The target was a phage holin of the LL-H family.

Target sequence: MEMEPWLQTLLTILGTILASSGFWAYIQERSKRKAAENKHNNLETQMLIGLAHDRIIYLGMAYIERGYITQDEYENLYEYLYKPYEKLGGNGSAKRIMTEVDQLAIHKSTYNA

Starting nanobody, numbered sequentially along the chain: QVQLVESGGGLVQAGDSLRLACAASGITAEDSARGWFRQAPGKEREYIARILGLSGSTYYADSVKGRYTISRDNAKNTAYLQMNSLKPEDTANYYCAAKDTRRRPRPGNEFDYWGQGTQVTVSS

Here is the predicted structure of the unmutated complex.
């Protein structure tokens, strides 16, 4: 029974690779690294949501106590904090605070005042 | 449909007190900021006071601070403006307004709904 020499060599190489414990250890290590990377990204997102939540409440309550907000302060709070926070799945008390801030009067921003 | 109806206006003498009411329908007290404005003949409309929907925090223009008090009764869906120590300068048409908090967040001093107004006249 004769086989093409190159085909027999190719099948032997593939068979050796697939039977290799090193090959499967490599695949497992790559899968483990990807899982750890995803967990790290998940934790970063949770941290960012938590930090944004805290910052939105802190600033919002300060503006509510003051009784007004400036255009620049509103842009910072809404465009750079609340909108990304909401898109990342944030909700709860920060949404209620933002709703209250939307009811405040807007004053002109004064650079030194 | 949101409707605001002012009442309680009238003719009073300087030093008197008067309480305005603003009955609302079509929106709850918690879903809106309520405000009072006034316009004297030949003048631009002037902000007086507002009360926030969730917290009930109150804010006043400097011109009326210490003399006017805004409040609300959520069960009656009614906002009030208590005006004390009235002066002839307070003579104006008084308007109730509401800002709908169910809408998209938006900056500004604009209110969404307005009443027809109630006249307050303070004689010397």
């Amino acid at each position: 029974m004769e086989m093409e020499p190159w085909l027999q060599t190719l099948l032997t190489i593939l068979g050796t690779i697939l039977a290799s414990s090193g090959f499967w250890a490599y695949i497992q290590e790559r899968s483990k690294r990807k899982a750890a990377e995803n967990k790290h990204n998940n934790l970063e997102t949770q941290m960012l949501i938590g930090l944004a939540h805290d910052r939105i409440i802190y600033l919002g309550m300060a503006y509510i106590e003051r009784g007004y907000i400036t255009q620049d302060e509103y842009e910072n709070l809404y465009e750079y904090l609340y909108k990304p926070y909401e898109k990342l799945g944030g909700n709860g008390s920060a949404k209620r605070i933002m709703t209250e801030v939307d009811q405040l009067a807007i004053h002109k921003s004064t650079y030194n005042a | 449909q949101v409707q605001l109806v002012e009442s309680g206006g009238g003719l009073v003498q300087a030093g008197d007190s008067l309480r305005l009411a603003c009955a609302a329908s079509g929106i709850t007290a918690e879903d809106s900021a309520r405000g009072w404005f006034r316009q004297a003949p030949g003048k631009e409309r002037e902000y007086i006071a507002r009360i926030l929907g969730l917290s009930g925090s109150t804010y006043y223009a400097d011109s009326v601070k210490g003399r006017y008090t805004i409040s609300r009764d959520n069960a009656k869906n009614t906002a009030y403006l208590q005006m004390n120590s009235l002066k002839p300068e307070d003579t104006a048409n008084y308007y109730c307004a509401a800002k709908d908090t169910r809408r998209r967040p938006r900056p500004g001093n604009e209110f969404d709904y307005w009443g027809q107004g109630t006249q307050v006249t303070v004689s010397s």

Every structure here, and every gain, loss or tie in binding, was computed rather than measured.

The first round made S55T in CDR2 of the starting design, which served as the template. The binder's Ser55 hydrogen-bonded to target Glu100 through both backbone and side chain. The variant's predicted engagement with the target faded, and it could not be placed reliably. Threonine keeps the hydroxyl, so its extra methyl group may have disturbed the geometry of those bonds.

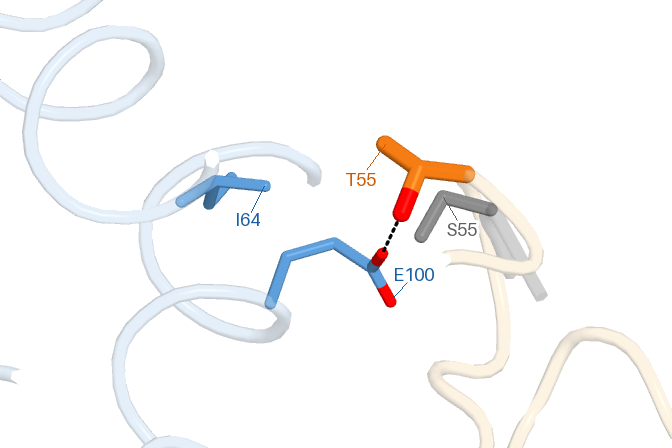
S55T, with the old side chain in gray, the new one in orange, and target Ile64 and Glu100 in blue. In every panel, a dashed line is a polar contact in that particular model; the text follows the consensus of the predictions, so the two can differ.

Round two tried R50S in CDR2, where Arg50 hydrogen-bonded to the backbone of target Gln103 and rested against Ala105. Introducing it gave far looser predicted binding, with no dependable model of the complex. Serine was probably too short to reach the backbone as arginine had.

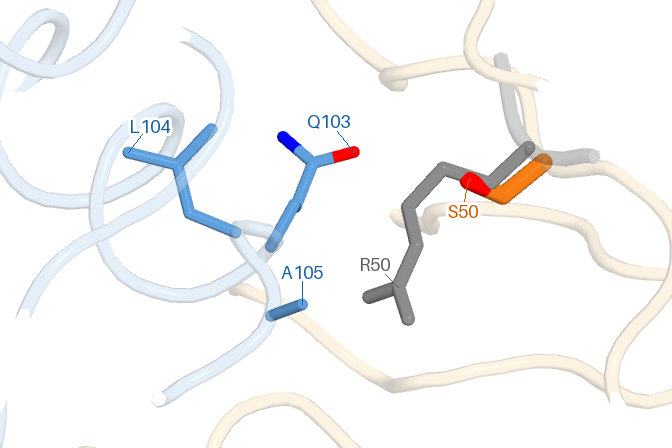
R50S beside target Gln103, Leu104 and Ala105.

In CDR3, N109F replaced an asparagine that lay against target Ile106 and hydrogen-bonded to its backbone. Following this substitution, the nanobody was predicted to bind more weakly, and its position became uncertain. A phenyl ring cannot supply that hydrogen bond, and the added hydrophobic surface apparently did not compensate.

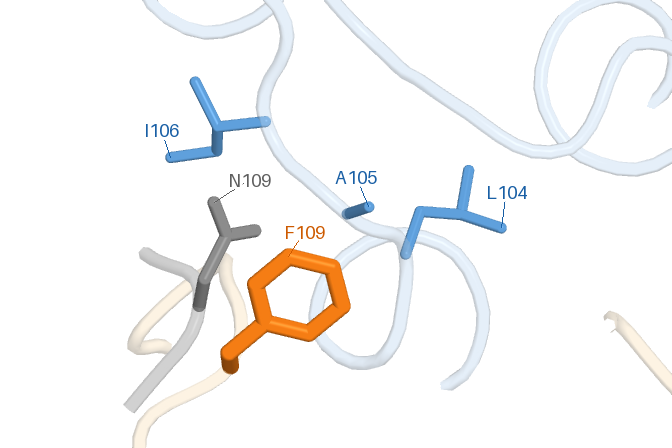
N109F near target Leu104, Ala105 and Ile106.

Round four made L54D in CDR2. Leu54 packed against target Arg96 and Glu100, while its backbone hydrogen-bonded to Glu100. With aspartate included, the binder was expected to fall far short of the template. No trustworthy arrangement emerged. Even charged residues such as arginine and glutamate have nonpolar stems, and losing leucine's fit against them was a plausible cause.

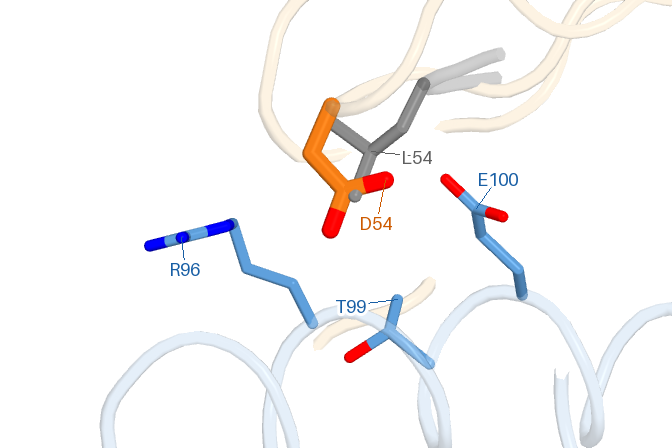
L54D with target Arg96, Thr99 and Glu100.

Next came Y59Q, at a CDR2 tyrosine that hydrogen-bonded to the backbone of target Ile64 and contacted Gly67 and Leu104. The substitution seemed to hurt predicted binding badly, leaving the binding mode unresolved. Glutamine can form hydrogen bonds, but it probably lacked the reach and flat packing surface of tyrosine.

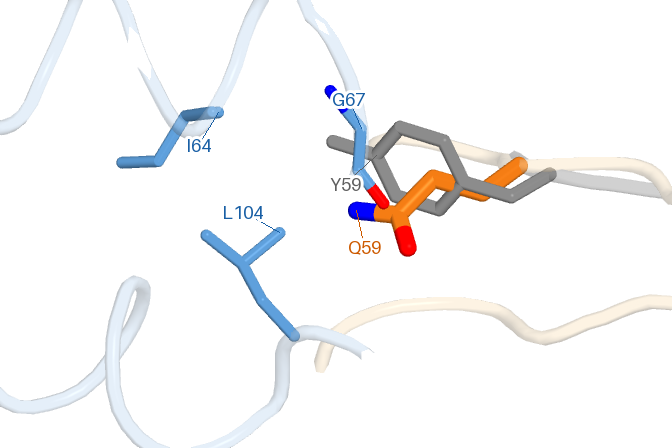
Y59Q alongside target Ile64, Gly67 and Leu104.

Round six tried P105H in CDR3, where Pro105 leaned on target Tyr78. The variant's computed engagement with the target intensified, and it became the template. His105 only grazed target Tyr74 and Asp102, and the binder's Pro107 and Asn109 both lost their packing against target Ile106. The loop may have settled differently, but the contacts did not explain the gain.

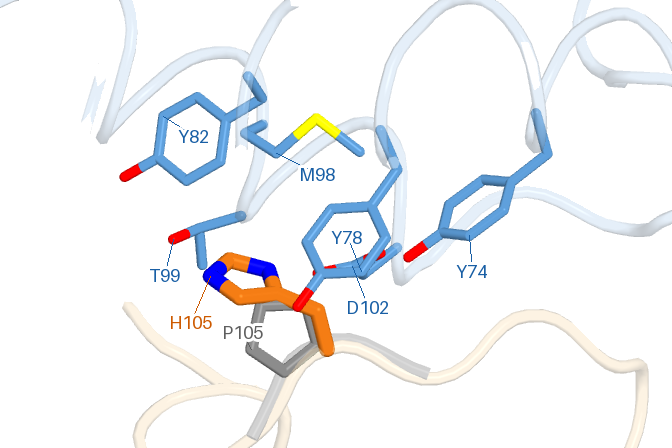
P105H among target Tyr74, Tyr78, Tyr82, Met98, Thr99 and Asp102.

In CDR1, A33Q replaced an alanine that sat against target Gln103. Introducing glutamine loosened predicted binding sharply compared with the new template, and no reliable complex was obtained. There was probably too little room here for the longer side chain.

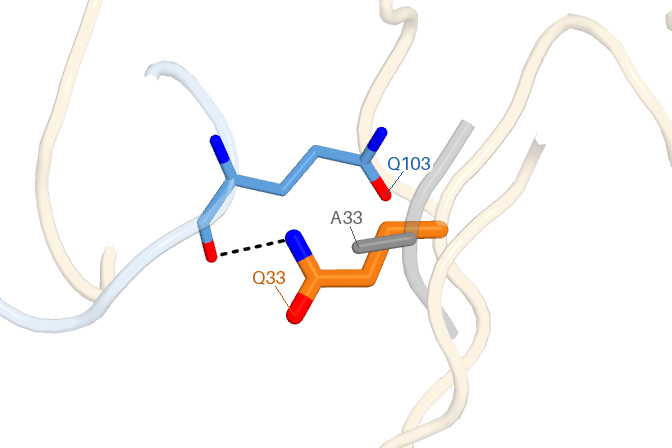
A33Q next to target Gln103.

Round eight returned to the binder's Tyr59, with its bond to the target's Ile64 backbone and its packing against Gly67 and Leu104, and made Y59W. Afterward, modelled binding was much weaker and the nanobody's placement was doubtful. Since neither glutamine nor a larger aromatic could stand in, the site seemed to suit tyrosine's particular pairing of a single ring with a terminal hydroxyl.

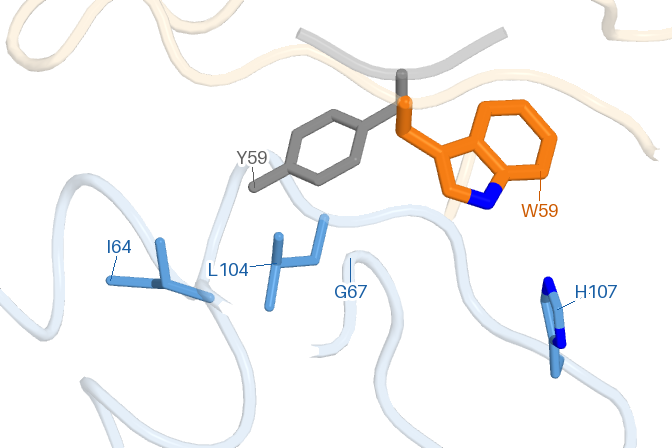
Y59W with target Ile64, Gly67, Leu104 and His107.

L52H changed a CDR2 leucine that nestled against target Glu100 and Gln103. Carrying histidine, the binder was predicted to underperform the template by a wide margin. It had no well-defined position on the target, perhaps because a rigid, polar ring fitted poorly into the space leucine had filled.

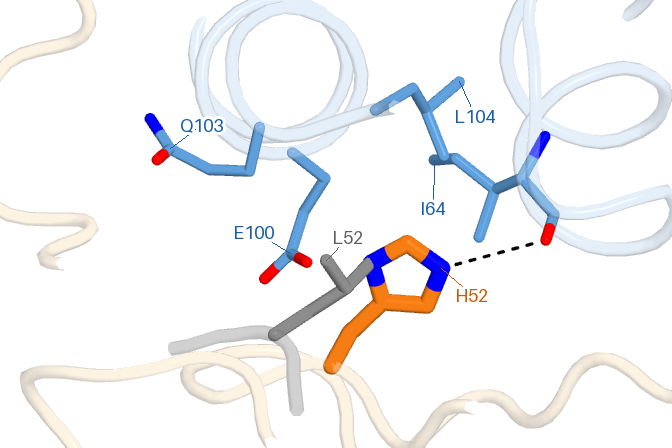
L52H near target Ile64, Glu100, Gln103 and Leu104.

Round ten made R106L in CDR3, where Arg106 only brushed target Tyr74 and Asp102. This substitution appeared to harm computed binding. Yet Leu106 packed against target Tyr74, and the binder's Arg50 gained a hydrogen bond to the backbone of target Leu104. These contacts did not account for the decline, a reminder that added contacts need not make a better design.

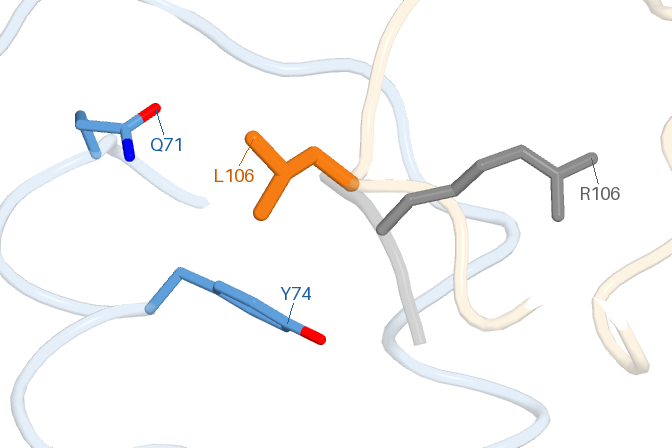
R106L beside target Gln71 and Tyr74.

L52G then removed the CDR2 side chain that lay against target Glu100 and Gln103. The variant's predicted engagement faded steeply, and no convincing bound structure was found. Glycine likely left a gap at the interface and may also have made the loop more flexible.

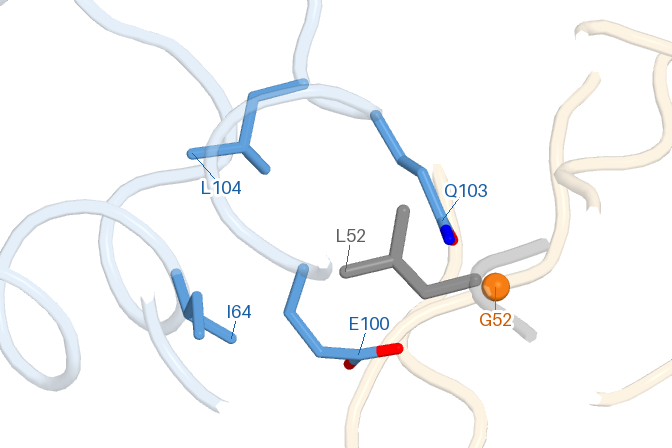
L52G laid onto the earlier design's pose, with target Ile64, Glu100, Gln103 and Leu104.

Round twelve tried G53S in CDR2, where the backbone of Gly53 hydrogen-bonded to target Gln103. Introducing serine gave tighter predicted binding, so the template now carried G53S+P105H. Ser53 kept the original bond, added a backbone bond to target Glu100, and reached Gln103 with its hydroxyl. The small polar side chain probably helped fasten the loop to a stretch of helix that its neighbors already held.

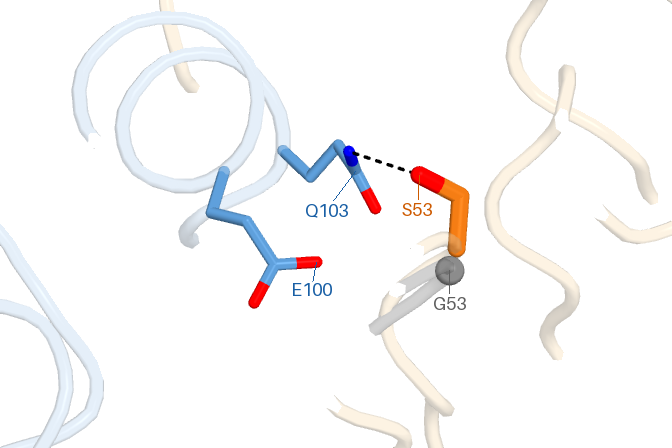
G53S with target Glu100 and Gln103.

Next door, L52M replaced the leucine resting on target Glu100 and Gln103. Following this substitution, the nanobody was expected to bind more weakly than the template. Met52 kept both contacts and also reached target Leu104. Its hydrophobic chain may explain why it cost less than histidine or glycine had, while its flexibility and unbranched shape may have made it a poorer fit than leucine.

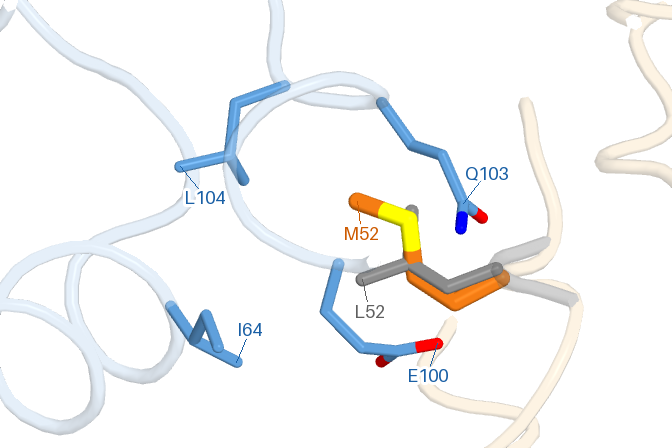
L52M among target Ile64, Glu100, Gln103 and Leu104.

Round fourteen made L52V, at the same leucine facing target Glu100 and Gln103. With valine in place, the binder trailed the template badly in predicted binding and could not be positioned with any certainty. Valine is hydrophobic but shorter, and it branches closer to the backbone. Together, the variants at this position suggested that length and shape mattered along with hydrophobicity.

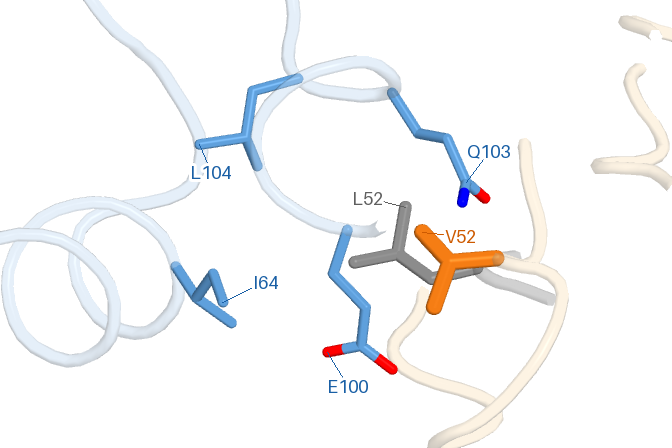
L52V alongside target Ile64, Glu100, Gln103 and Leu104.

H105P restored the original CDR3 proline in place of a histidine that made only glancing contact with target Tyr74 and Asp102. It seemed to make little difference to predicted binding, and the template kept His105. The restored Pro105 packed against target Asp102. Histidine's earlier advantage was not evident with Ser53 present, so its value may have depended on the rest of the sequence.

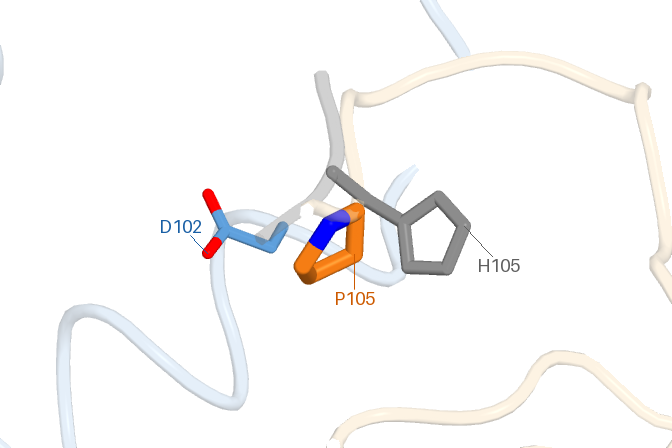
H105P next to target Asp102.

Round sixteen tried L54E, at the CDR2 leucine that contacted target Arg96 and Glu100 and bonded to the latter through its backbone. The variant's modelled engagement fell away sharply, with no credible bound arrangement. Glutamate's extra length over aspartate brought no rescue. Lost nonpolar packing was again a likely cause, possibly compounded by repulsion from target Glu100.

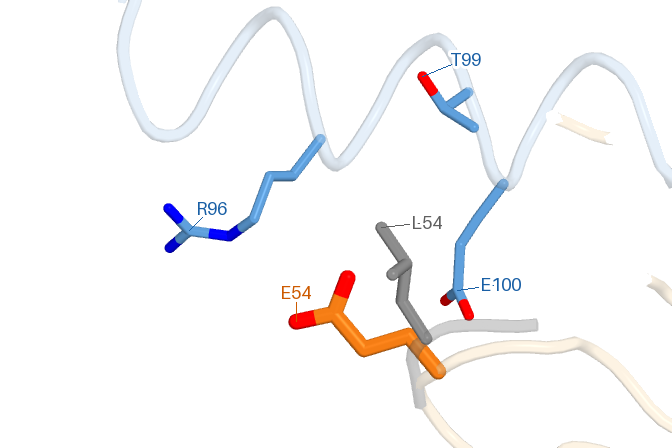
L54E near target Arg96, Thr99 and Glu100.

In CDR3, P107R replaced a proline that, in this template, sat against target Ile69 and Tyr74. Introducing arginine loosened predicted binding. Arg107 found no lasting partner, and the binder's Gly108 lost its backbone-to-backbone hydrogen bond with target Leu104, although the binder's Asn109 gained contact with target Ala105. Proline's compact ring probably both suited this hydrophobic patch and held the neighboring backbone in place.

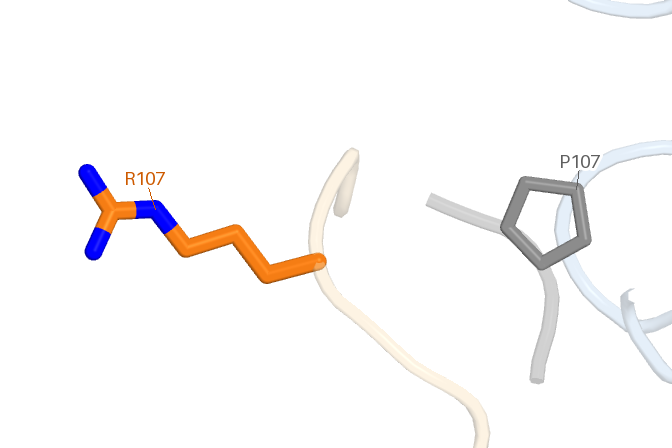
P107R, with the old binder laid onto the new pose and no target residue close enough to be drawn.

Round eighteen made L54N, again at the leucine packed against target Arg96 and Glu100. Following this substitution, the nanobody was computed to bind far more weakly. Asn54 retained the backbone bond and packing with Glu100 but lost the contact with Arg96. Because asparagine is neutral, negative charge alone could not explain the losses at this position, and the missing hydrophobic side chain was the likelier common cause.

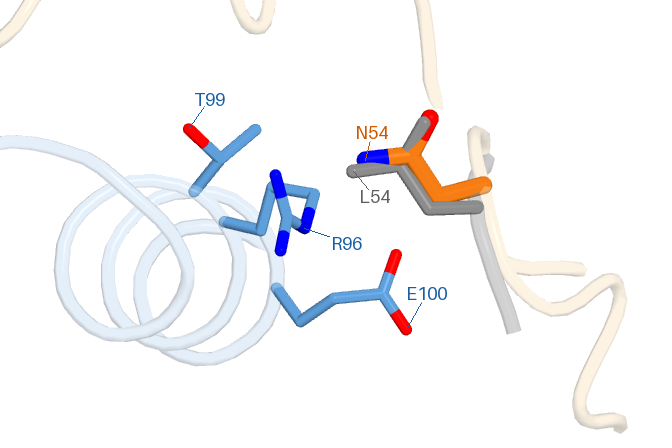
L54N with target Arg96, Thr99 and Glu100.

The best design overall was G53S+P105H. It was predicted to bind far better than the starting nanobody, with moderate confidence in the modelled interface.

Final sequence: QVQLVESGGGLVQAGDSLRLACAASGITAEDSARGWFRQAPGKEREYIARILSLSGSTYYADSVKGRYTISRDNAKNTAYLQMNSLKPEDTANYYCAAKDTRRRHRPGNEFDYWGQGTQVTVSS

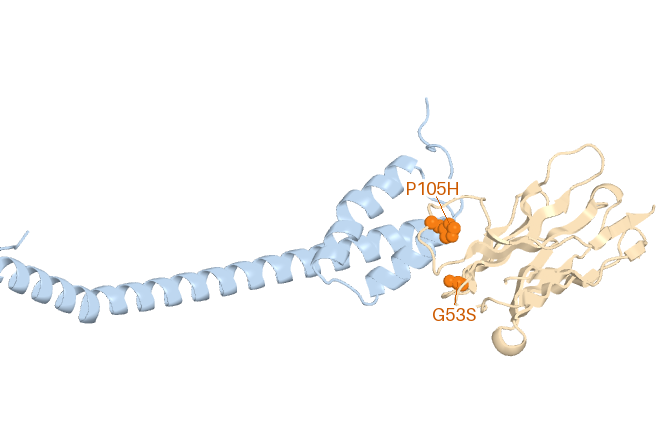
The whole final complex, with the target in pale blue, the binder in pale orange, and the side chains changed by G53S+P105H as orange spheres.

The predictions favored a binder that gripped the target from Arg96 to Ala105, especially at Glu100 and Gln103, with CDR2 carrying much of the interface. On the binder, they preferred leucine at positions 52 and 54 for nonpolar packing, and serine at 53 and 55 for close hydrogen bonds. They also favored the long Arg50 and the hydroxyl-bearing ring of Tyr59, both of which reached the target's backbone, and a small alanine at 33.

In CDR3, the predictions supported keeping Pro107 against target Ile69 and Tyr74, along with Arg106 and Asn109, while position 105 accepted histidine or proline once Ser53 was present. The binder's Lys99, Thr101 and Gly108 also touched the target but were never varied. The changes to avoid were polar or acidic replacements for the two leucines, shorter side chains at 50, 52 or 59, and extra bulk at 33, 55, 59 or 107. Even conservative substitutions such as S55T and L52M were predicted to cost affinity.